The target is a dirigent protein from Malpighiales.

Target sequence: MTRTSLLLSLAIIFSMDAAHGNIPSAIKVVENRNTWKSLTLFGSHMMADDPLTEGPDPNSKLVGWAQGLYGSASQHDISLIMALSFGFVDGDYSGSSVSVLGRKSAASRVREMPVVGGTRVFRLARGYAVAETYWLNVLIGDAIVHYNVTIVHY

Starting minibinder: MLSYDKDDNSLKLFSRVRPKTPPKNDEERLLYSLAMFAFFGPDMIDKKEAKKQARQLVKLLEKVIDDDDDIDDDDKEAFKKLKDGFKKFLQ

Backbone model:
């Protein structure tokens, strides 16, 4: 975990520089070490077990839970895999879920993930989720992520 | 489609992401903070706030580099390069 998080952070930061038209020398240093293999071999993932609410205030109505993982999946560059189940506990969709599975490029400002399926009301669901970071505090280690999920189901 | 959104075709959901286990020391806190920025920083809506978070990371990097004598020399050198990268990004 420790070495994996450092190397992932380095690669993300220097990918942000590349998106602004610069290629930082620190990317070349990381590529010259076997650090990408360390990222993929030593559990380069974060577990998600996060409340879902209707609004950004944590006092907002709880509607479900996002459960799954975020991980690094590439030996040659930084690619993040996100695999999440959105399970609902309120309203007409209580007991149903949708699942998203997507890859995020480190350079992307807006994150889109396909809806790959669902359960109960959302059986055979397809669609997409767009994610963006509403709020982040790196010292506390907290974030609020906004998902706008468009669902087509039969 | 969903009945809660007057645009009819979408759910708007907010997820509260937080660490499951508190960090045990300053190095662990630094690594969690860096990971949070790597995953969630680049797509922050508020770009001024994203730079504020990067400045907080520089302060934490400086503290760990200066104060923790138990860190491996290779790791300390990597932290220094990361600090310099953040400072260039912030200019």
């Amino acid at each position: 975990m420790t070495r994996t998080s450092l190397l992932l952070s380095l690669a993300i930061i220097f990918s942000m520089d590349a998106a602004h038209g610069n290629i930082p020398s620190a990317i070349k240093v990381v590529e010259n070490r076997n650090t990408w293999k360390s990222l993929t071999l030593f559990g380069s993932h974060m577990m998600a077990d996060d409340p879902l609410t209707e609004g950004p205030d944590p006092n907002s109505k709880l509607v479900g839970w996002a459960q799954g993982l975020y991980g690094s999946a590439s030996q040659h560059d930084i690619s993040l895999i996100m695999a999440l189940s959105f399970g609902f506990v309120d309203g007409d969709y209580s007991g149903s879920s949708v699942s998203v599975l997507g890859r995020k490029s480190a350079a992307s400002r807006v994150r889109e993930m396909p809806v790959v399926g669902g359960t109960r009301v959302f059986r055979l669901a397809r669609g997409y989720a767009v994610a963006e970071t509403y709020w982040l505090n790196v010292l506390i280690g907290d974030a609020i992520v906004h998902y706008n999920v468009t669902i087509v189901h039969y | 489609m969903l009945s809660y959104d007057k645009d009819d075709n979408s759910l708007k959901l907010f997820s509260r992401v937080r660490p499951k286990t508190p960090p045990k020391n300053d190095e662990e806190r630094l690594l969690y903070s860096l990971a949070m920025f790597a995953f969630f920083g680049p797509d922050m809506i508020d770009k001024k706030e994203a730079k504020k978070q990067a400045r907080q990371l520089v302060k934490l990097l400086e503290k760990v580099i200066d104060d923790d004598d138990d860190i491996d020399d290779d790791d300390k050198e990597a932290f220094k390069k990361l600090k310099d990268g953040f400072k260039k990004f912030l200019q």

Every structure and outcome here is a computed prediction, and none has been measured in the lab.

## Variant 1: Positions 4, 33, 42 and 45

Is binding better after Tyr4Gln + Ser33Asp + Pro42Lys + Ile45Thr, or not?

Prediction: Not. It's far worse, so the starting design remains our reference, the best so far.

In the binder's first helix, Asp33 loses serine's hydrogen bond to the backbone of target Val138. The smaller Thr45, in a loop, keeps its backbone bond to target Thr133 but lets go of Tyr134. Either loss could outweigh Lys42's new contact with target Arg109. Position 4 has no lasting contact either way.

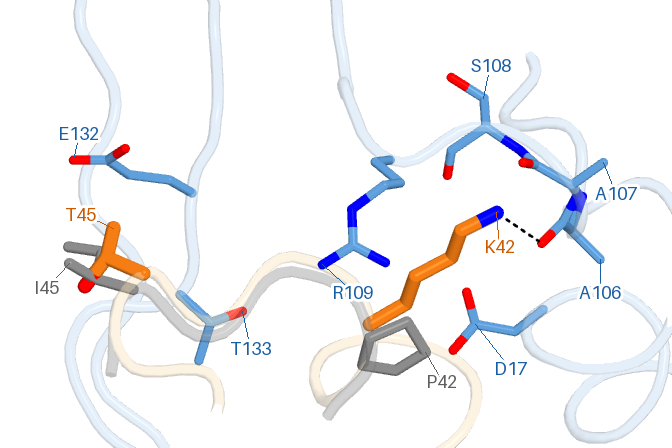
Pro42Lys and Ile45Thr near target Arg109, Glu132 and Thr133, with old side chains gray, new ones orange and target residues blue. In every panel, a dashed line is a polar contact in that particular model; the text counts only contacts that most of the models share.

## Variant 2: Positions 14, 35, 37 and 44

Could Phe14Met + Ala35Gln + Phe37Val + Met44Tyr give the binder a tighter hold on the target?

Prediction: No, the hold stays similar, and the reference stands.

On the binder's strand, Met14 covers less than phenylalanine did, losing target Glu54 and Tyr134. Meanwhile, Gln35 reaches target Met46, Val37 adds Leu10, and Tyr44 spreads onto Tyr134 and Trp135. Gains and losses may cancel.

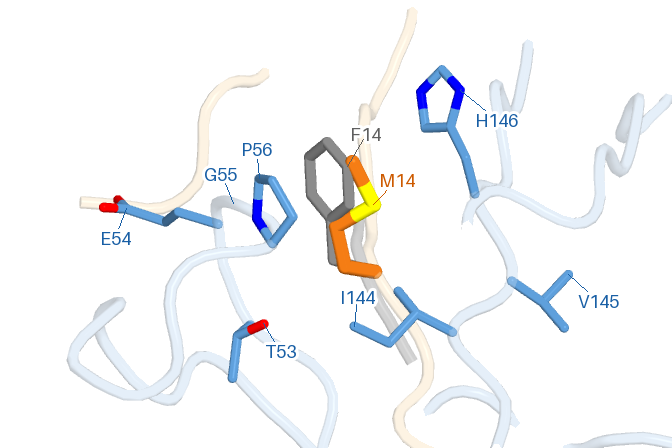
Phe14Met beside target Gly55, Pro56, Ile144 and His146.

## Variant 3: Positions 16 and 53

Might the Arg16Lys + Gln53Leu variant be expected to bind the target more poorly?

Prediction: Yes, much poorer binding is expected. We keep the reference.

Lys16, on the strand, trades a salt bridge with target Asp142 for contacts around Thr53 and Pro56. In the second helix, Gln53 hydrogen-bonds to the backbone of target Leu136 and Val138, which a leucine side chain cannot do. That loss is a plausible cause, especially as binder residues 43 and 45 also lose their backbone bonds to target Thr133.

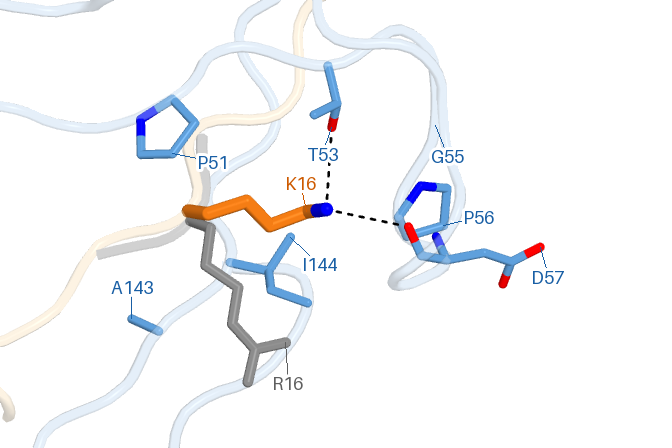
Arg16Lys among target Pro51, Thr53, Pro56 and Asp57.

## Variant 4: Positions 32 and 44

What happens to binding if we go with Tyr32Gln + Met44Leu?

Prediction: It improves. Both swaps carry forward into a new reference.

Leu44 keeps methionine's contacts with target Thr133 and Leu136 and adds Trp135. Tyrosine also reached Trp135 in variant 2 without a net gain, so that contact alone may not explain the result; leucine's compact, nonpolar shape may suit the spot. Gln32, in the first helix, only grazes target Ile140 and Gly141, but its share is unknown.

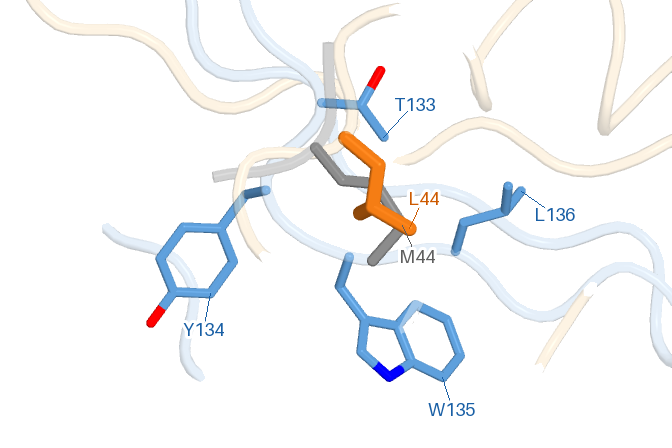
Met44Leu against target Thr133, Trp135 and Leu136.

## Variant 5: Positions 17 and 19

Does Val17Pro + Pro19Gln weaken or strengthen binding to the target?

Prediction: Neither; it's steady, and the reference is unchanged.

Near the end of the binder's strand, Pro17 preserves the backbone bond to target Ala143 and adds contact with Val145. Replacing Pro19 frees a backbone NH, and Gln19 bonds to the backbone of target Gly141. Losses elsewhere, including binder Leu13's contact with target Phe86, may offset this.

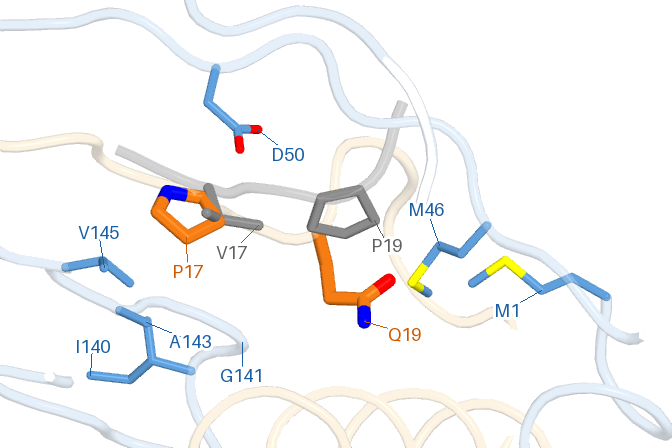
Val17Pro and Pro19Gln near target Asp50, Gly141, Ala143 and Val145.

## Variant 6: Positions 14 and 37

Does the Phe14Tyr + Phe37Leu variant outperform the reference at binding?

Prediction: No, it underperforms, and both swaps are dropped.

Tyr14 lies against the same target residues as phenylalanine, and Leu37 retains target Val138 while adding the target's Phe14. These contacts don't explain the decline. It may be indirect, since binder Phe40 loses packing against target Met46 and Thr133, and binder Ile45 against Tyr134.

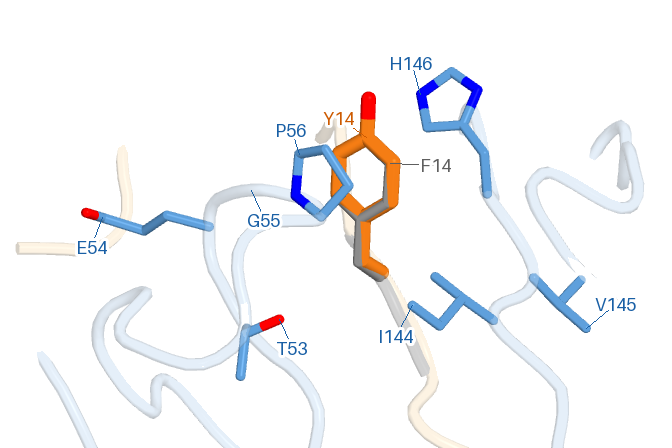
Phe14Tyr beside target Glu54, Pro56, Ile144 and His146.

## Variant 7: Positions 12, 35, 40 and 57

Is binding better after Lys12Arg + Ala35Leu + Phe40His + Leu57Gly, or not?

Prediction: Not. It's much worse, so the reference stays.

Phe40, in the first helix, fills a largely hydrophobic patch. The more polar histidine hydrogen-bonds to target Arg111 but abandons Met46, Tyr70 and Val145. Gly57 gives up leucine's contact with target Val138 and may loosen the second helix. Arg12 and Leu35 only skim the surface. The binder shifts position, plausibly because it has lost nonpolar anchors.

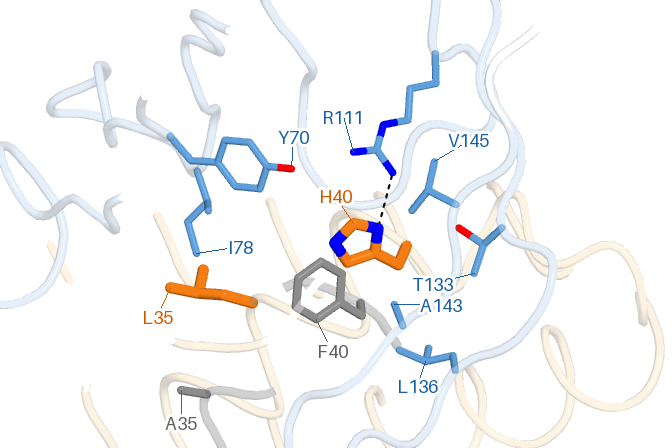
Phe40His and Ala35Leu with target Tyr70, Ile78, Arg111 and Val145.

## Variant 8: Positions 1, 13, 19 and 82

Could Met1Ser + Leu13Phe + Pro19Ile + Leu82Ile give the binder a tighter hold on the target?

Prediction: Yes, a tighter hold. This becomes the reference, with all four swaps kept.

On the strand, Phe13 retains target Leu52, Phe86 and Phe88, and its larger ring also meets Tyr147 and Val149. An aromatic side chain seems well matched to this greasy cluster, though the credit can't be divided. Ser1 makes a backbone hydrogen bond to target Glu54, and Ile19 bonds to Gly141, as Gln19 did without a net gain. Ile82 has no persistent target contact.

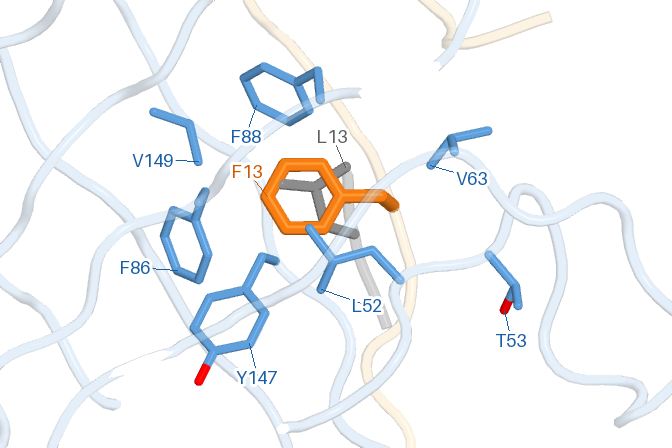
Leu13Phe among target Leu52, Phe86, Phe88, Tyr147 and Val149.

## Variant 9: Positions 31 and 40

Might the Leu31Ile + Phe40Val variant be expected to bind the target more poorly?

Prediction: Yes, poorer binding is expected, and neither swap is kept.

Val40 still meets target Thr133 and Leu136 but falls short of Ala143 and Val145. Position 31 is marginal to the interface with either residue. Together with the histidine result, this suggests that position 40 needs bulk as well as nonpolar character.

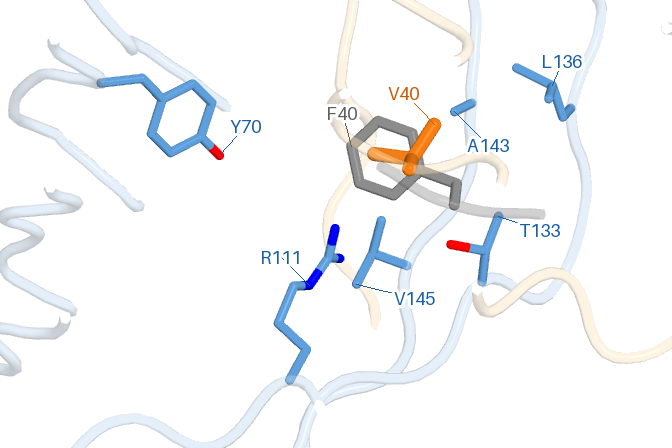
Phe40Val facing target Thr133, Leu136, Ala143 and Val145.

## Variant 10: Positions 8 and 79

What happens to binding if we go with Asp8Gln + Phe79His?

Prediction: Binding gets weaker, so the reference holds.

Loop position 8 only brushes target Thr150 before and after, while His79, in the third helix, gains contact with target Met1. The contacts offer little explanation. Phe79 may help support the binder's own fold.

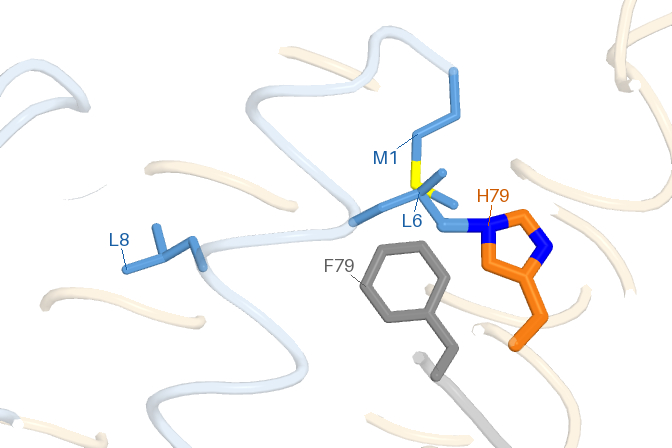
Phe79His near target Met1, Leu6 and Leu8.

## Variant 11: Positions 16 and 39

Does Arg16Lys + Phe39Trp weaken or strengthen binding to the target?

Prediction: Neither; it's about level, and we keep the reference.

Lys16 again loses the salt bridge to target Asp142, but here binder Arg18 forms one instead. In the first helix, Trp39 keeps target Met46 and Leu80 while losing Tyr70. Lysine's being tolerated here points toward Gln53Leu as the trouble in variant 3, although the background differs.

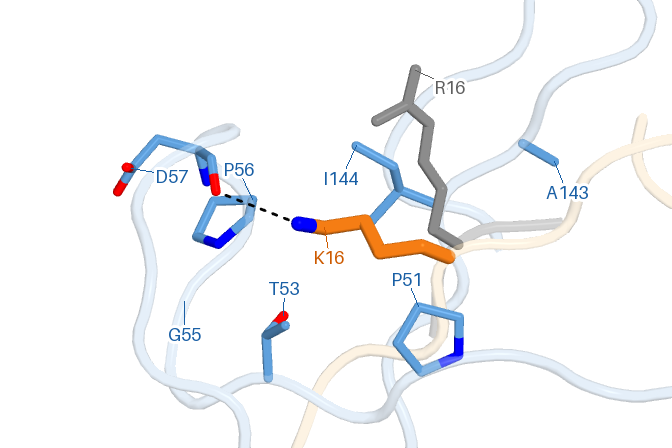
Arg16Lys beside target Pro51, Thr53, Asp57 and Ile144.

## Variant 12: Positions 4, 35, 39 and 53

Does the Tyr4Phe + Ala35Gly + Phe39Gln + Gln53Asn variant outperform the reference at binding?

Prediction: No, they perform alike, and the reference remains.

Gln39 gives up the ring's contacts with target Met46, Tyr70 and Leu80, with a backbone bond to Lys104 in their place, so that packing appears dispensable. Unlike leucine, Asn53 preserves the hydrogen bonds to target Leu136 and Val138, suggesting that the amide is what matters. Phe4 moves from target Tyr93 to Ile151, and position 35 stays out of contact.

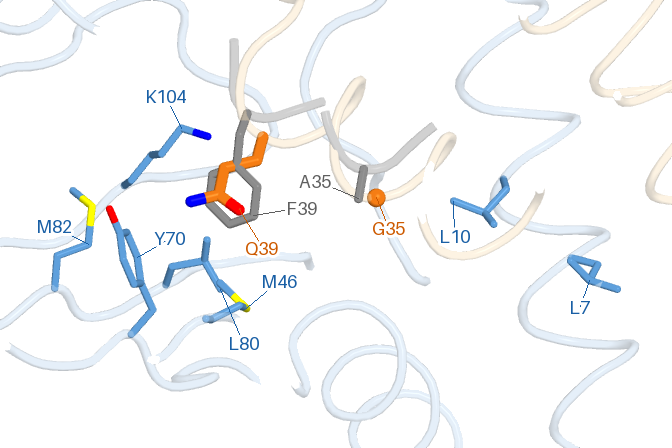
Phe39Gln and Ala35Gly with target Met46, Tyr70, Leu80 and Lys104.

## Variant 13: Positions 43 and 82

Is binding better after Asp43Glu + Ile82Lys, or not?

Prediction: Not. It's worse, and both swaps are set aside.

The longer Glu43 keeps the loop's salt bridge with target Arg111 and adds one with Lys104, but loses aspartate's side-chain hydrogen bond to Thr133. The shorter acid may fit better. Alternatively, Lys82, which like isoleucine makes no lasting target contact, may unsettle the binder's helices.

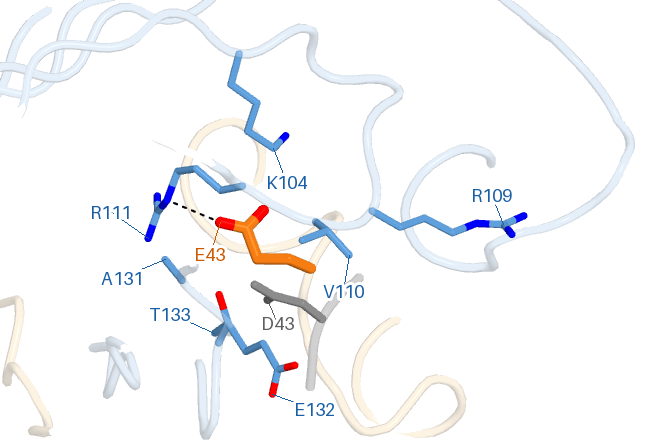
Asp43Glu among target Lys104, Arg111, Glu132 and Thr133.

## Variant 14: Positions 16 and 82

Could Arg16His + Ile82Leu give the binder a tighter hold on the target?

Prediction: No, the hold is much the same, and so the reference stays.

His16 keeps the backbone bond to target Pro51 and adds a hydrogen bond to Thr53, while binder Arg18 again takes over the Asp142 salt bridge. Restoring Leu82 brings contact with target Leu10 and Ile13 but no net gain, hinting that Leu82Ile did not drive variant 8.

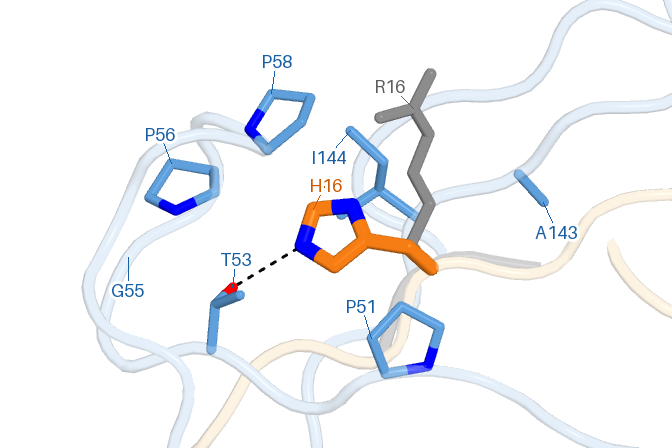
Arg16His near target Pro51, Thr53, Pro58 and Ile144.

## Variant 15: Positions 47 and 56

Might the Lys47Gln + Gln56Ala variant be expected to bind the target more poorly?

Prediction: No; binding should be similar. The reference is retained.

Both swaps lie in the second helix. Gln47 removes a positive charge close to target Arg109 but also most of the contact, which may be an even trade. Ala56 still touches target Leu139, so the longer glutamine seems unnecessary.

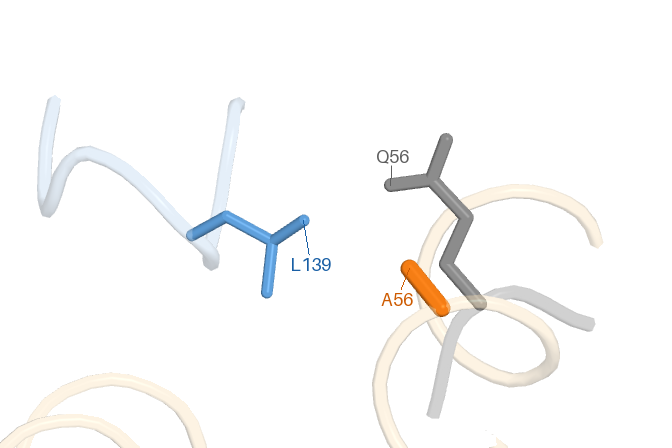
Gln56Ala next to target Leu139.

## Variant 16: Positions 9 and 10

What happens to binding if we go with Asn9Gln + Ser10Gln?

Prediction: Nothing really; it's roughly unchanged, as is the reference.

At the start of the strand, Gln9 keeps the backbone bond to target Ile151 and adds contact with His153. Position 10 stays peripheral, and binder Leu2 loses target Val63, Asp90 and Tyr93. This stretch probably relies mainly on backbone pairing.

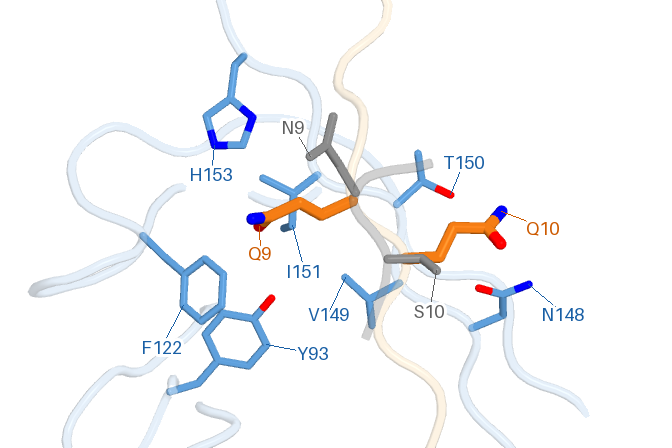
Asn9Gln and Ser10Gln along target Asn148, Thr150, Ile151 and His153.

## Variant 17: Positions 16 and 45

Does Arg16Val + Ile45Ser weaken or strengthen binding to the target?

Prediction: It weakens it greatly, and neither swap is adopted.

Val16 loses the Asp142 salt bridge but keeps arginine's other target contacts. Ser45 loses target Glu132, Tyr134 and the backbone bond to Thr133. The binder shifts, and its Asp43 separates from target Arg111. Since position 16 has tolerated other swaps and Thr45 also featured in a large predicted drop, losing Ile45 is the likelier cause.

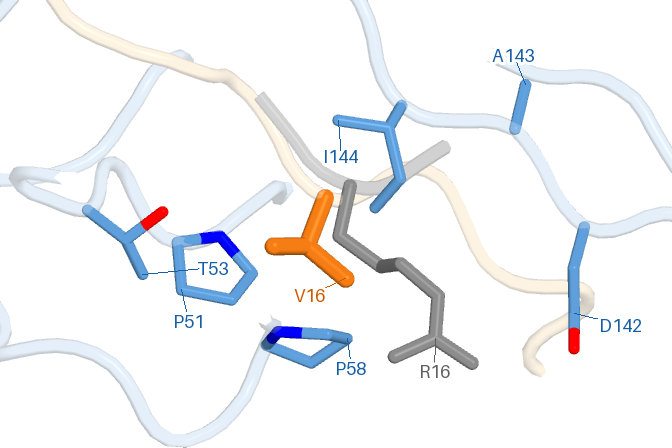
Arg16Val beside target Pro51, Pro58, Asp142 and Ile144.

## What the predictions favor

The best design is variant 8, predicted to bind far better than the start. It carries Met1Ser + Leu13Phe + Pro19Ile + Tyr32Gln + Met44Leu + Leu82Ile.

Final sequence: SLSYDKDDNSLKFFSRVRIKTPPKNDEERLLQSLAMFAFFGPDLIDKKEAKKQARQLVKLLEKVIDDDDDIDDDDKEAFKKIKDGFKKFLQ

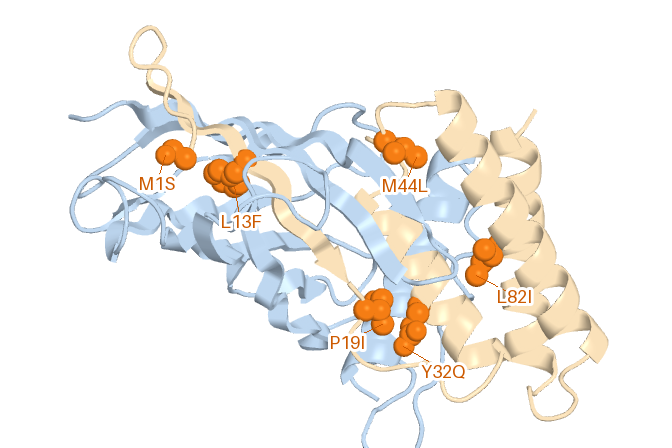
The final complex, with the target pale blue, the binder pale orange and side chains that differ from the start as orange spheres.

Because the swaps came in groups, preferences at single positions are inferences. The models favor a binder strand, running from about position 9 to 19, that pairs backbone to backbone with the target. Phenylalanine suits position 13, against target Phe86, Phe88 and Tyr147, and a non-proline residue at 19 allows a bond to target Gly141.

They also favor a grip around target residues 133 to 138. That calls for a large nonpolar ring at binder position 40, aspartate at 43 to bridge target Arg111 and Thr133, leucine at 44, isoleucine at 45, and an amide at 53 to bond to the target's backbone.

Binder positions 9, 10, 39, 47 and 56 look more forgiving, as does 16 with lysine or histidine. The predictions argue against smaller or polar side chains at 40 and 45, against leucine at 53, and, more tentatively, against polar replacements at 79 and 82, which may support the binder's fold.